# A minibinder for a mixed polar and nonpolar site on a zinc-binding protein

The site on this zinc-binding protein from the TACK group posed a problem of mixed chemistry. Its helices and loops placed lysines and glutamates beside tyrosines, aliphatic side chains and exposed backbone, so a binder had to cover nonpolar surface without stranding polar groups. All effects on binding described here came from structure prediction, as did the structures, and none was measured at the bench.

Target sequence: MCTSQTGQVKVVQPKIISLCHEVAEHENMVWVCDGAANVGQVGHEVGVLLTNMGKARMCCTTAVVACSKPHFEIAERAKKNIVINGCGNRCASKVFENAGKRIDYEIVISKYLKKVPTLNIYMGNVKKIAQIIIEEAKL

Starting binder: GVKVTVEKGKFDDDNERTDTVTYKYDDGSKLTIDYDYVYDKKGRLVYYMIFERYKNKNGKFKIKIEEYYIDN

The two are predicted to dock like this:
Amino acid sequence: MCTSQTGQVKVVQPKIISLCHEVAEHENMVWVCDGAANVGQVGHEVGVLLTNMGKARMCCTTAVVACSKPHFEIAERAKKNIVINGCGNRCASKVFENAGKRIDYEIVISKYLKKVPTLNIYMGNVKKIAQIIIEEAKL
Amino acid sequence: GVKVTVEKGKFDDDNERTDTVTYKYDDGSKLTIDYDYVYDKKGRLVYYMIFERYKNKNGKFKIKIEEYYIDN
């Protein structure tokens, strides 16, 4: 950590989080669809926001597709598995269902926001979806 | 009876602003309405959203979202 003596230049340190395999037992885990439309990208940013707020820990959904044993174990020991889908295809939920892993809270973002073929998103959308998840999944 | 509170927001780093209206009812239920506004760099409104969140007296939520894309 660097501290500026002048106070004029602010050094921004990255927020450090645990590696997936280091995640403590009984944490809330969030698994996102990182799809190629606005609702998928909103879901990605919601996962990031929940992690930075300390409400959940984002984990690698694609590792579950890849049948990664450590990620299976993370999903098994999670306090709650929060699964975030972009659209009604429910890809992230299907990944969990196919792997036989418990889903404690599911959301489909296109229930709330129009699916638009763009990667451009508004942070207000991310904040509102995160708020819904925190309340409904009791984080 | 109903108590109404209005909170006007300030622009954030993403050039977005939220105004919030809260209705608190005598039975303990509450309706919160956020009006999110997004502007482009020329100060033109390009998108807004109305986010309604109703919490009934038992603590259960109902959510309604309306979006408006503005063609400039």

The starting binder met the target with side chains from its second through fifth strands, several of them gathered around target Lys128. Each design was compared with the parent sequence, meaning the best one up to that point.

## Methionine in place of Tyr47

With methionine in place of binder Tyr47, the modelled interface deteriorated sharply. On strand 4, the tyrosine had rested against target Tyr122 and hydrogen-bonded to Asn125. Methionine offered neither ring nor hydroxyl, which may explain why the binder could no longer be placed reliably.

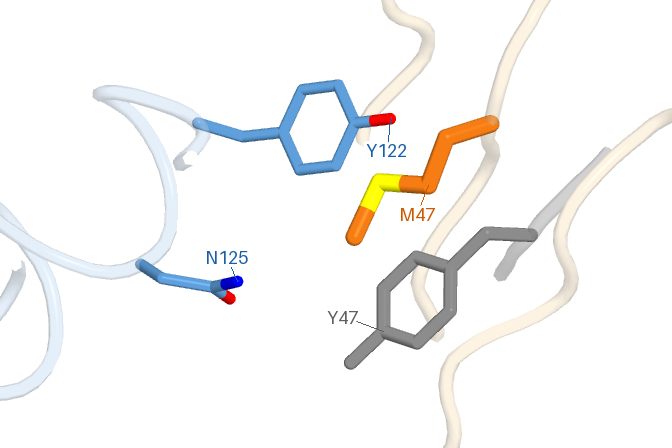
Methionine (orange) in place of binder Tyr47 (gray), with target Tyr122 and Asn125 in blue. In every panel, a dashed line is a polar contact in that particular model; some don't hold up in repeat predictions, and the text doesn't count them.

## Lysine in place of Phe61

Lysine in place of binder Phe61 caused a large deterioration. The ring, on strand 5, had lain against target Glu135. Although lysine could in principle pair with that acid, no dependable complex emerged, suggesting that the position preferred a nonpolar side chain.

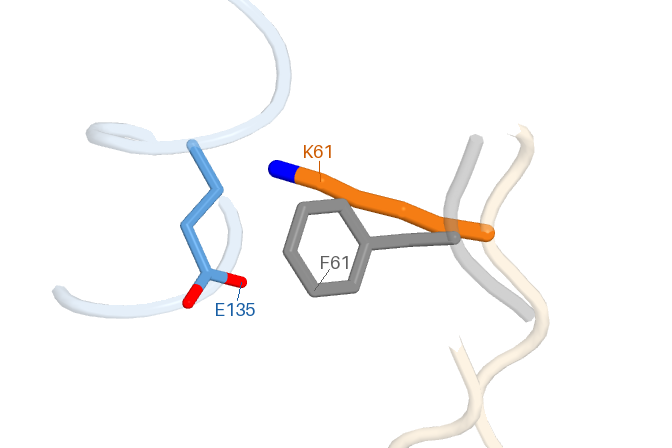
Lysine in place of Phe61, overlaid on the parent's pose beside target Glu135.

## Tryptophan in place of Asp36

The modelled interface deteriorated severely with tryptophan in place of binder Asp36. This strand 3 aspartate had formed a salt bridge with target Lys128, whereas the variant's docking was uncertain. Lost charge, added bulk or both could have been responsible.

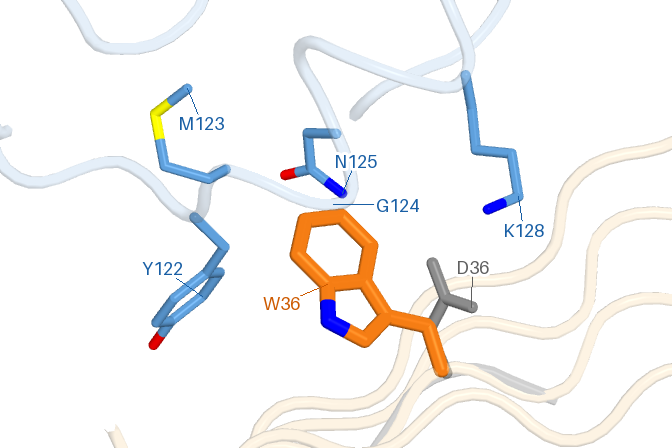
Tryptophan in place of Asp36, overlaid on the parent's pose near target Tyr122, Asn125 and Lys128.

## Histidine in place of Phe51

Histidine in place of binder Phe51 also brought a steep deterioration. From strand 4, phenylalanine had covered target Lys128 and Ile132. The smaller, more polar ring probably suited their hydrocarbon surfaces poorly, and the prediction gave no trustworthy arrangement.

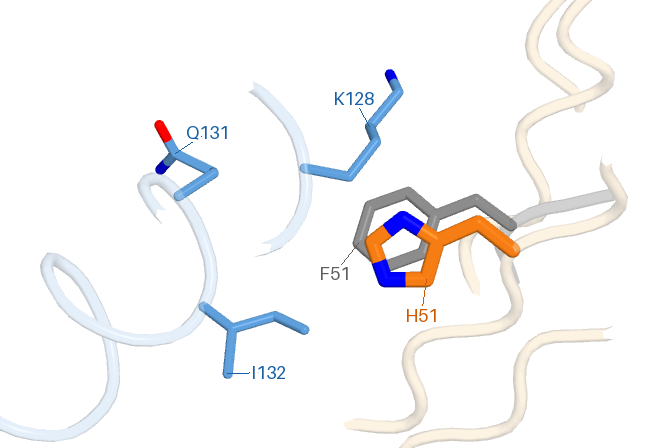
Histidine in place of Phe51, with target Lys128, Gln131 and Ile132.

## Tyrosine in place of Glu67

With tyrosine in place of binder Glu67, the modelled interface deteriorated greatly. This strand 5 glutamate had touched target Leu113 and hydrogen-bonded with the backbone of Lys114. The variant had no convincing placement, perhaps because a bulky ring could not fit so close to that loop.

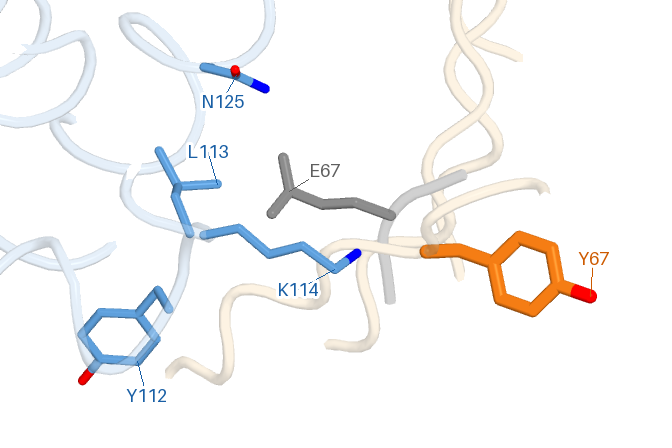
Tyrosine in place of Glu67, overlaid on the parent's pose near target Leu113 and Lys114.

## Tyrosine in place of Asp14

Tyrosine in place of binder Asp14 improved the modelled interface and was carried forward. The loop aspartate had only grazed target Met123, while tyrosine settled against it, as did binder Glu16. The benefit could have come from this packing or from removing a charge beside a nonpolar side chain.

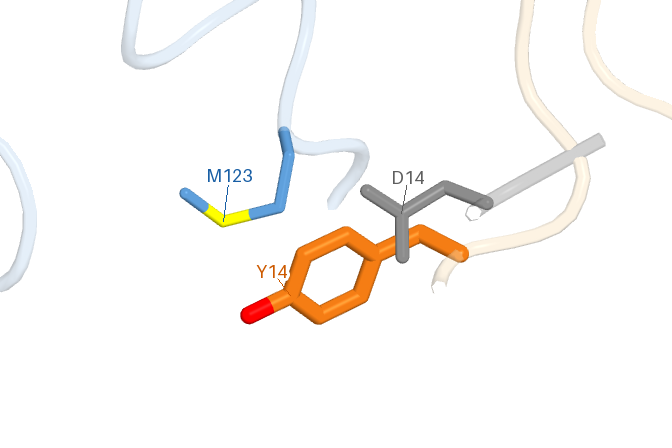
Tyrosine in place of Asp14, beside target Met123.

## Tyrosine in place of Glu16

A large deterioration followed from tyrosine in place of binder Glu16. On strand 2, glutamate had lain against target Tyr122 and Met123 and hydrogen-bonded to the backbone of Met123 and Gly124. Tyrosine touched Tyr122 and Gly124 but lost those bonds, probably the main cost. The salt bridge from binder Asp12 to target Lys127 also disappeared, and contacts gained at target Lys114 did not compensate.

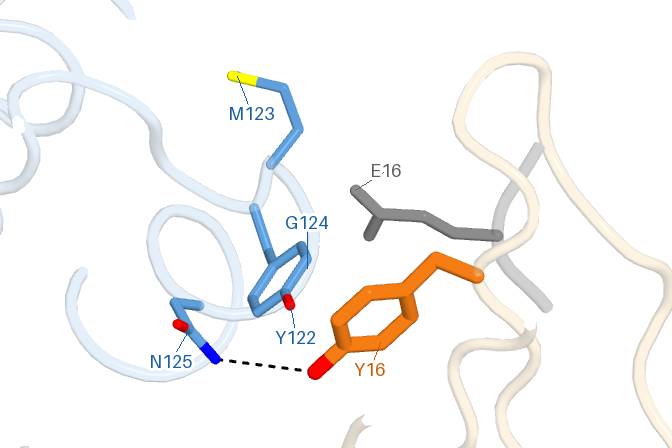
Tyrosine in place of Glu16, with target Tyr122, Met123 and Gly124.

## Isoleucine in place of Met49

Isoleucine in place of binder Met49 made the modelled interface deteriorate drastically. Methionine had reached from strand 4 to target Lys128, and without it the binder's position became doubtful. A shorter, branched side chain may have been unable to follow the lysine's contour.

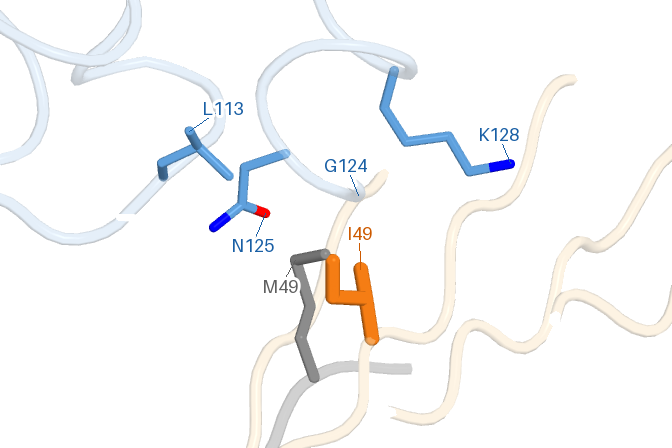
Isoleucine in place of Met49, near target Leu113, Asn125 and Lys128.

## Aspartate in place of Glu67

The modelled interface improved with aspartate in place of binder Glu67, and this design became the parent sequence. Aspartate kept the contact with target Leu113 and the bond to the Lys114 backbone, while adding packing, a main-chain hydrogen bond and a salt bridge with that lysine. Binder Tyr69 also came to rest on target Val116 and Tyr122. The shorter acid seemingly let strand 5 fit the target's loops more closely.

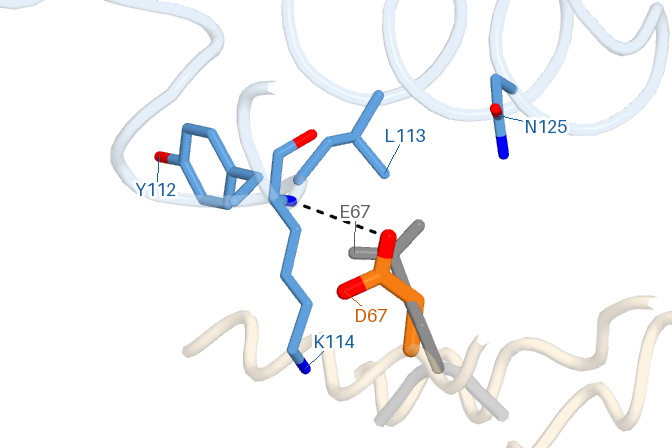
Aspartate in place of Glu67, near target Leu113 and Lys114.

## Valine in place of Thr18

With valine in place of binder Thr18, the modelled interface deteriorated. Both side chains merely brushed target Lys128 from strand 2, so the contacts did not explain the cost of exchanging a hydroxyl for a methyl group.

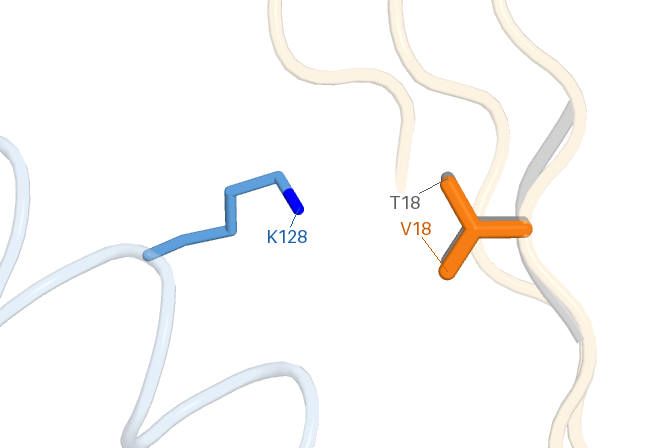
Valine in place of Thr18, beside target Lys128.

## Valine in place of Phe61

Valine in place of binder Phe61 brought an improvement and was retained. It touched target Glu135 as the ring had, while binder Arg53 stopped packing against that glutamate. The contacts offered no clear reason for the gain, though valine is nonpolar, unlike lysine, and generally suits a strand.

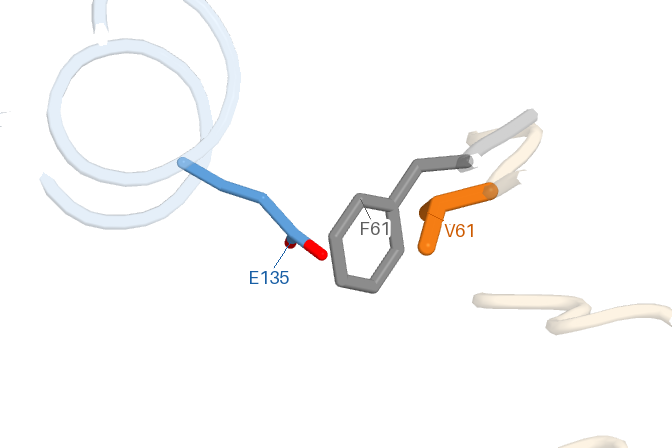
Valine in place of Phe61, beside target Glu135.

## Methionine in place of Ile65

Methionine in place of binder Ile65 left the modelled interface about as good as before, and the substitution was not kept. Isoleucine had contacted target Tyr112 from strand 5, and methionine additionally reached Leu113, Lys128 and Ile129. The cost of ordering a flexible side chain may have offset its wider reach.

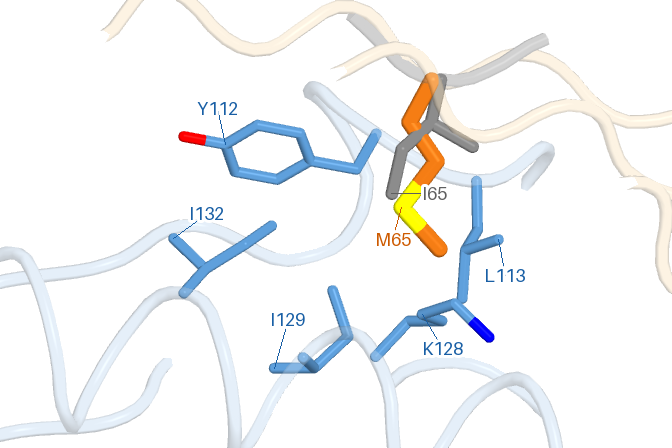
Methionine in place of Ile65, among target Tyr112, Leu113, Lys128 and Ile129.

## Tyrosine in place of Glu16, alongside Val61 and Asp67

In the updated parent sequence, tyrosine in place of binder Glu16 again made the modelled interface deteriorate sharply. The ring met target Tyr122 and Gly124 without restoring the backbone hydrogen bonds. Binder Tyr14 also left target Met123, and binder Asp12 lost its salt bridge. Gains elsewhere had apparently not made this glutamate dispensable.

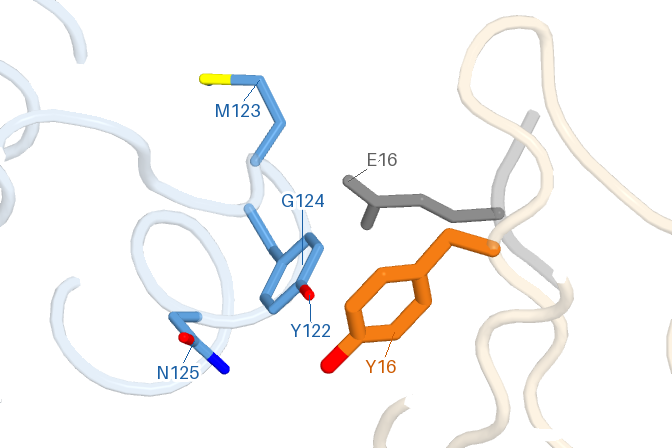
Tyrosine in place of Glu16, near target Tyr122, Met123, Gly124 and Asn125.

## Serine in place of Tyr69

The modelled interface deteriorated with serine in place of binder Tyr69. The strand 5 ring had spanned target Val116 and Tyr122, whereas serine made no lasting contact. Binder Asp67 also lost its salt bridge to target Lys114, suggesting that the ring had helped hold this stretch in position.

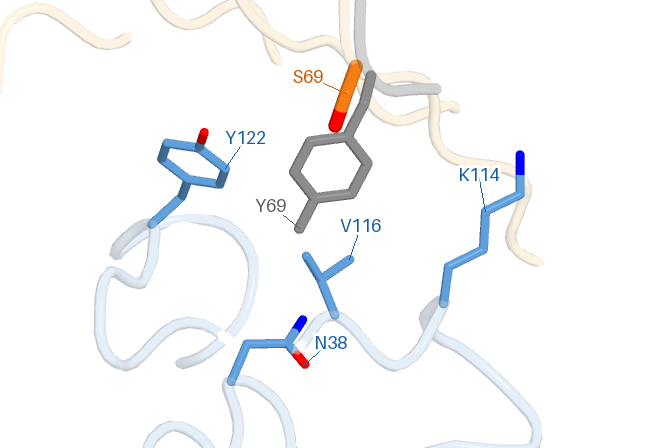
Serine in place of Tyr69, with target Lys114, Val116 and Tyr122.

## Asparagine in place of Tyr14

Asparagine in place of binder Tyr14 made little difference, and the parent sequence kept tyrosine. Contact with target Met123 became marginal, and binder Asp12 no longer paired with target Lys127. The earlier gain at this position may therefore have owed more to removing aspartate than to adding a ring.

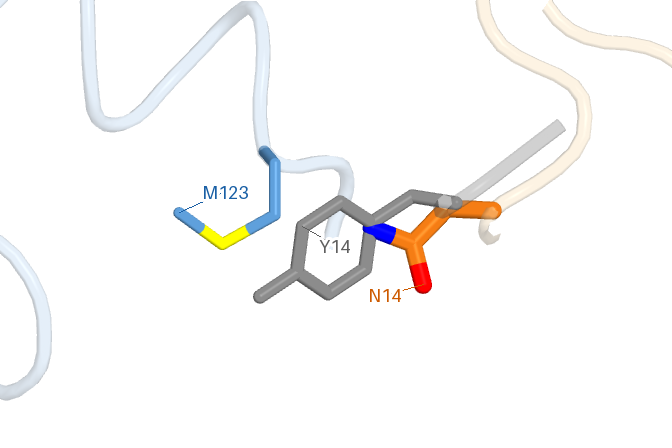
Asparagine in place of Tyr14, beside target Met123.

## Isoleucine in place of Phe11

With isoleucine in place of binder Phe11, the modelled interface improved, and the substitution was kept. Neither loop residue touched the target consistently, and the salt bridge between binder Asp12 and target Lys127 was lost. The contacts left this gain unexplained.

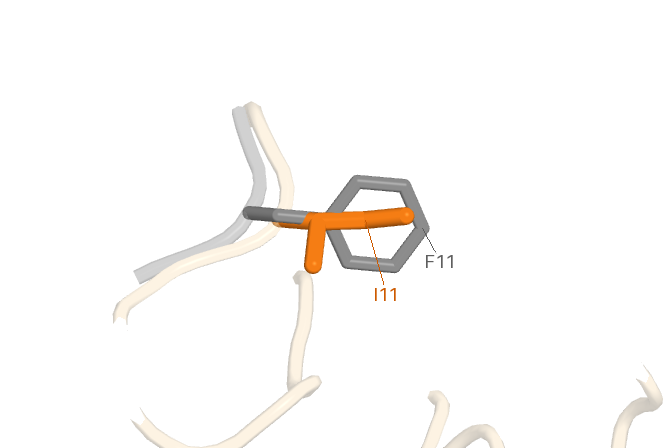
Isoleucine in place of Phe11, with no target residue near enough to show.

## The resulting binder and the target's preferences

The best design overall: GVKVTVEKGKIDDYNERTDTVTYKYDDGSKLTIDYDYVYDKKGRLVYYMIFERYKNKNGKVKIKIEDYYIDN

It carried Ile11, Tyr14, Val61 and Asp67. Its interface was confidently predicted and greatly improved over that of the starting binder.

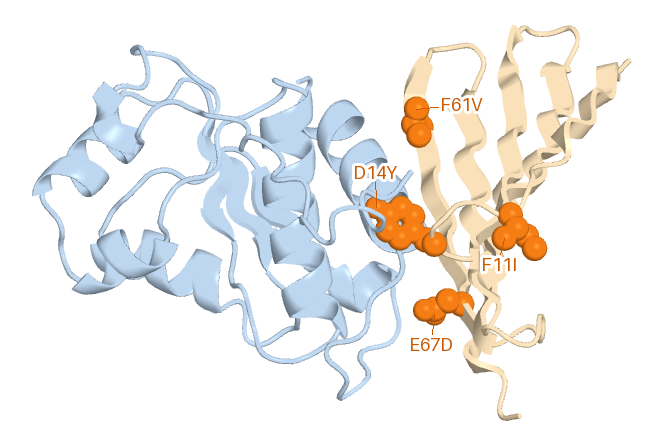
The final complex, with the target pale blue, the binder pale orange and the substituted side chains as orange spheres.

The predictions favored acidic binder residues facing the target's hydrogen-bond donors: Glu16 at the backbone of Met123 and Gly124, Asp36 at Lys128, and the short Asp67 at Lys114. Binder Asp34 and Arg53 formed salt bridges with target Lys128 and Glu135, respectively, but were never varied.

For packing, the predictions favored aromatic rings at binder Tyr47 and Tyr69 around target Tyr122, with binder Phe51 over target Ile132 and Lys128, and the binder's unbranched Met49 along that same lysine. Binder position 61 did best with valine, and position 18 preferred threonine to valine. Position 14 accepted neutral tyrosine or asparagine, and position 65 accepted isoleucine or methionine.

The substitutions to avoid, according to the predictions, were bulky rings in place of the acids at binder positions 16, 36 and 67, smaller side chains in place of the rings at 47, 51 and 69, isoleucine at 49, and lysine at 61, despite the opposite charge nearby.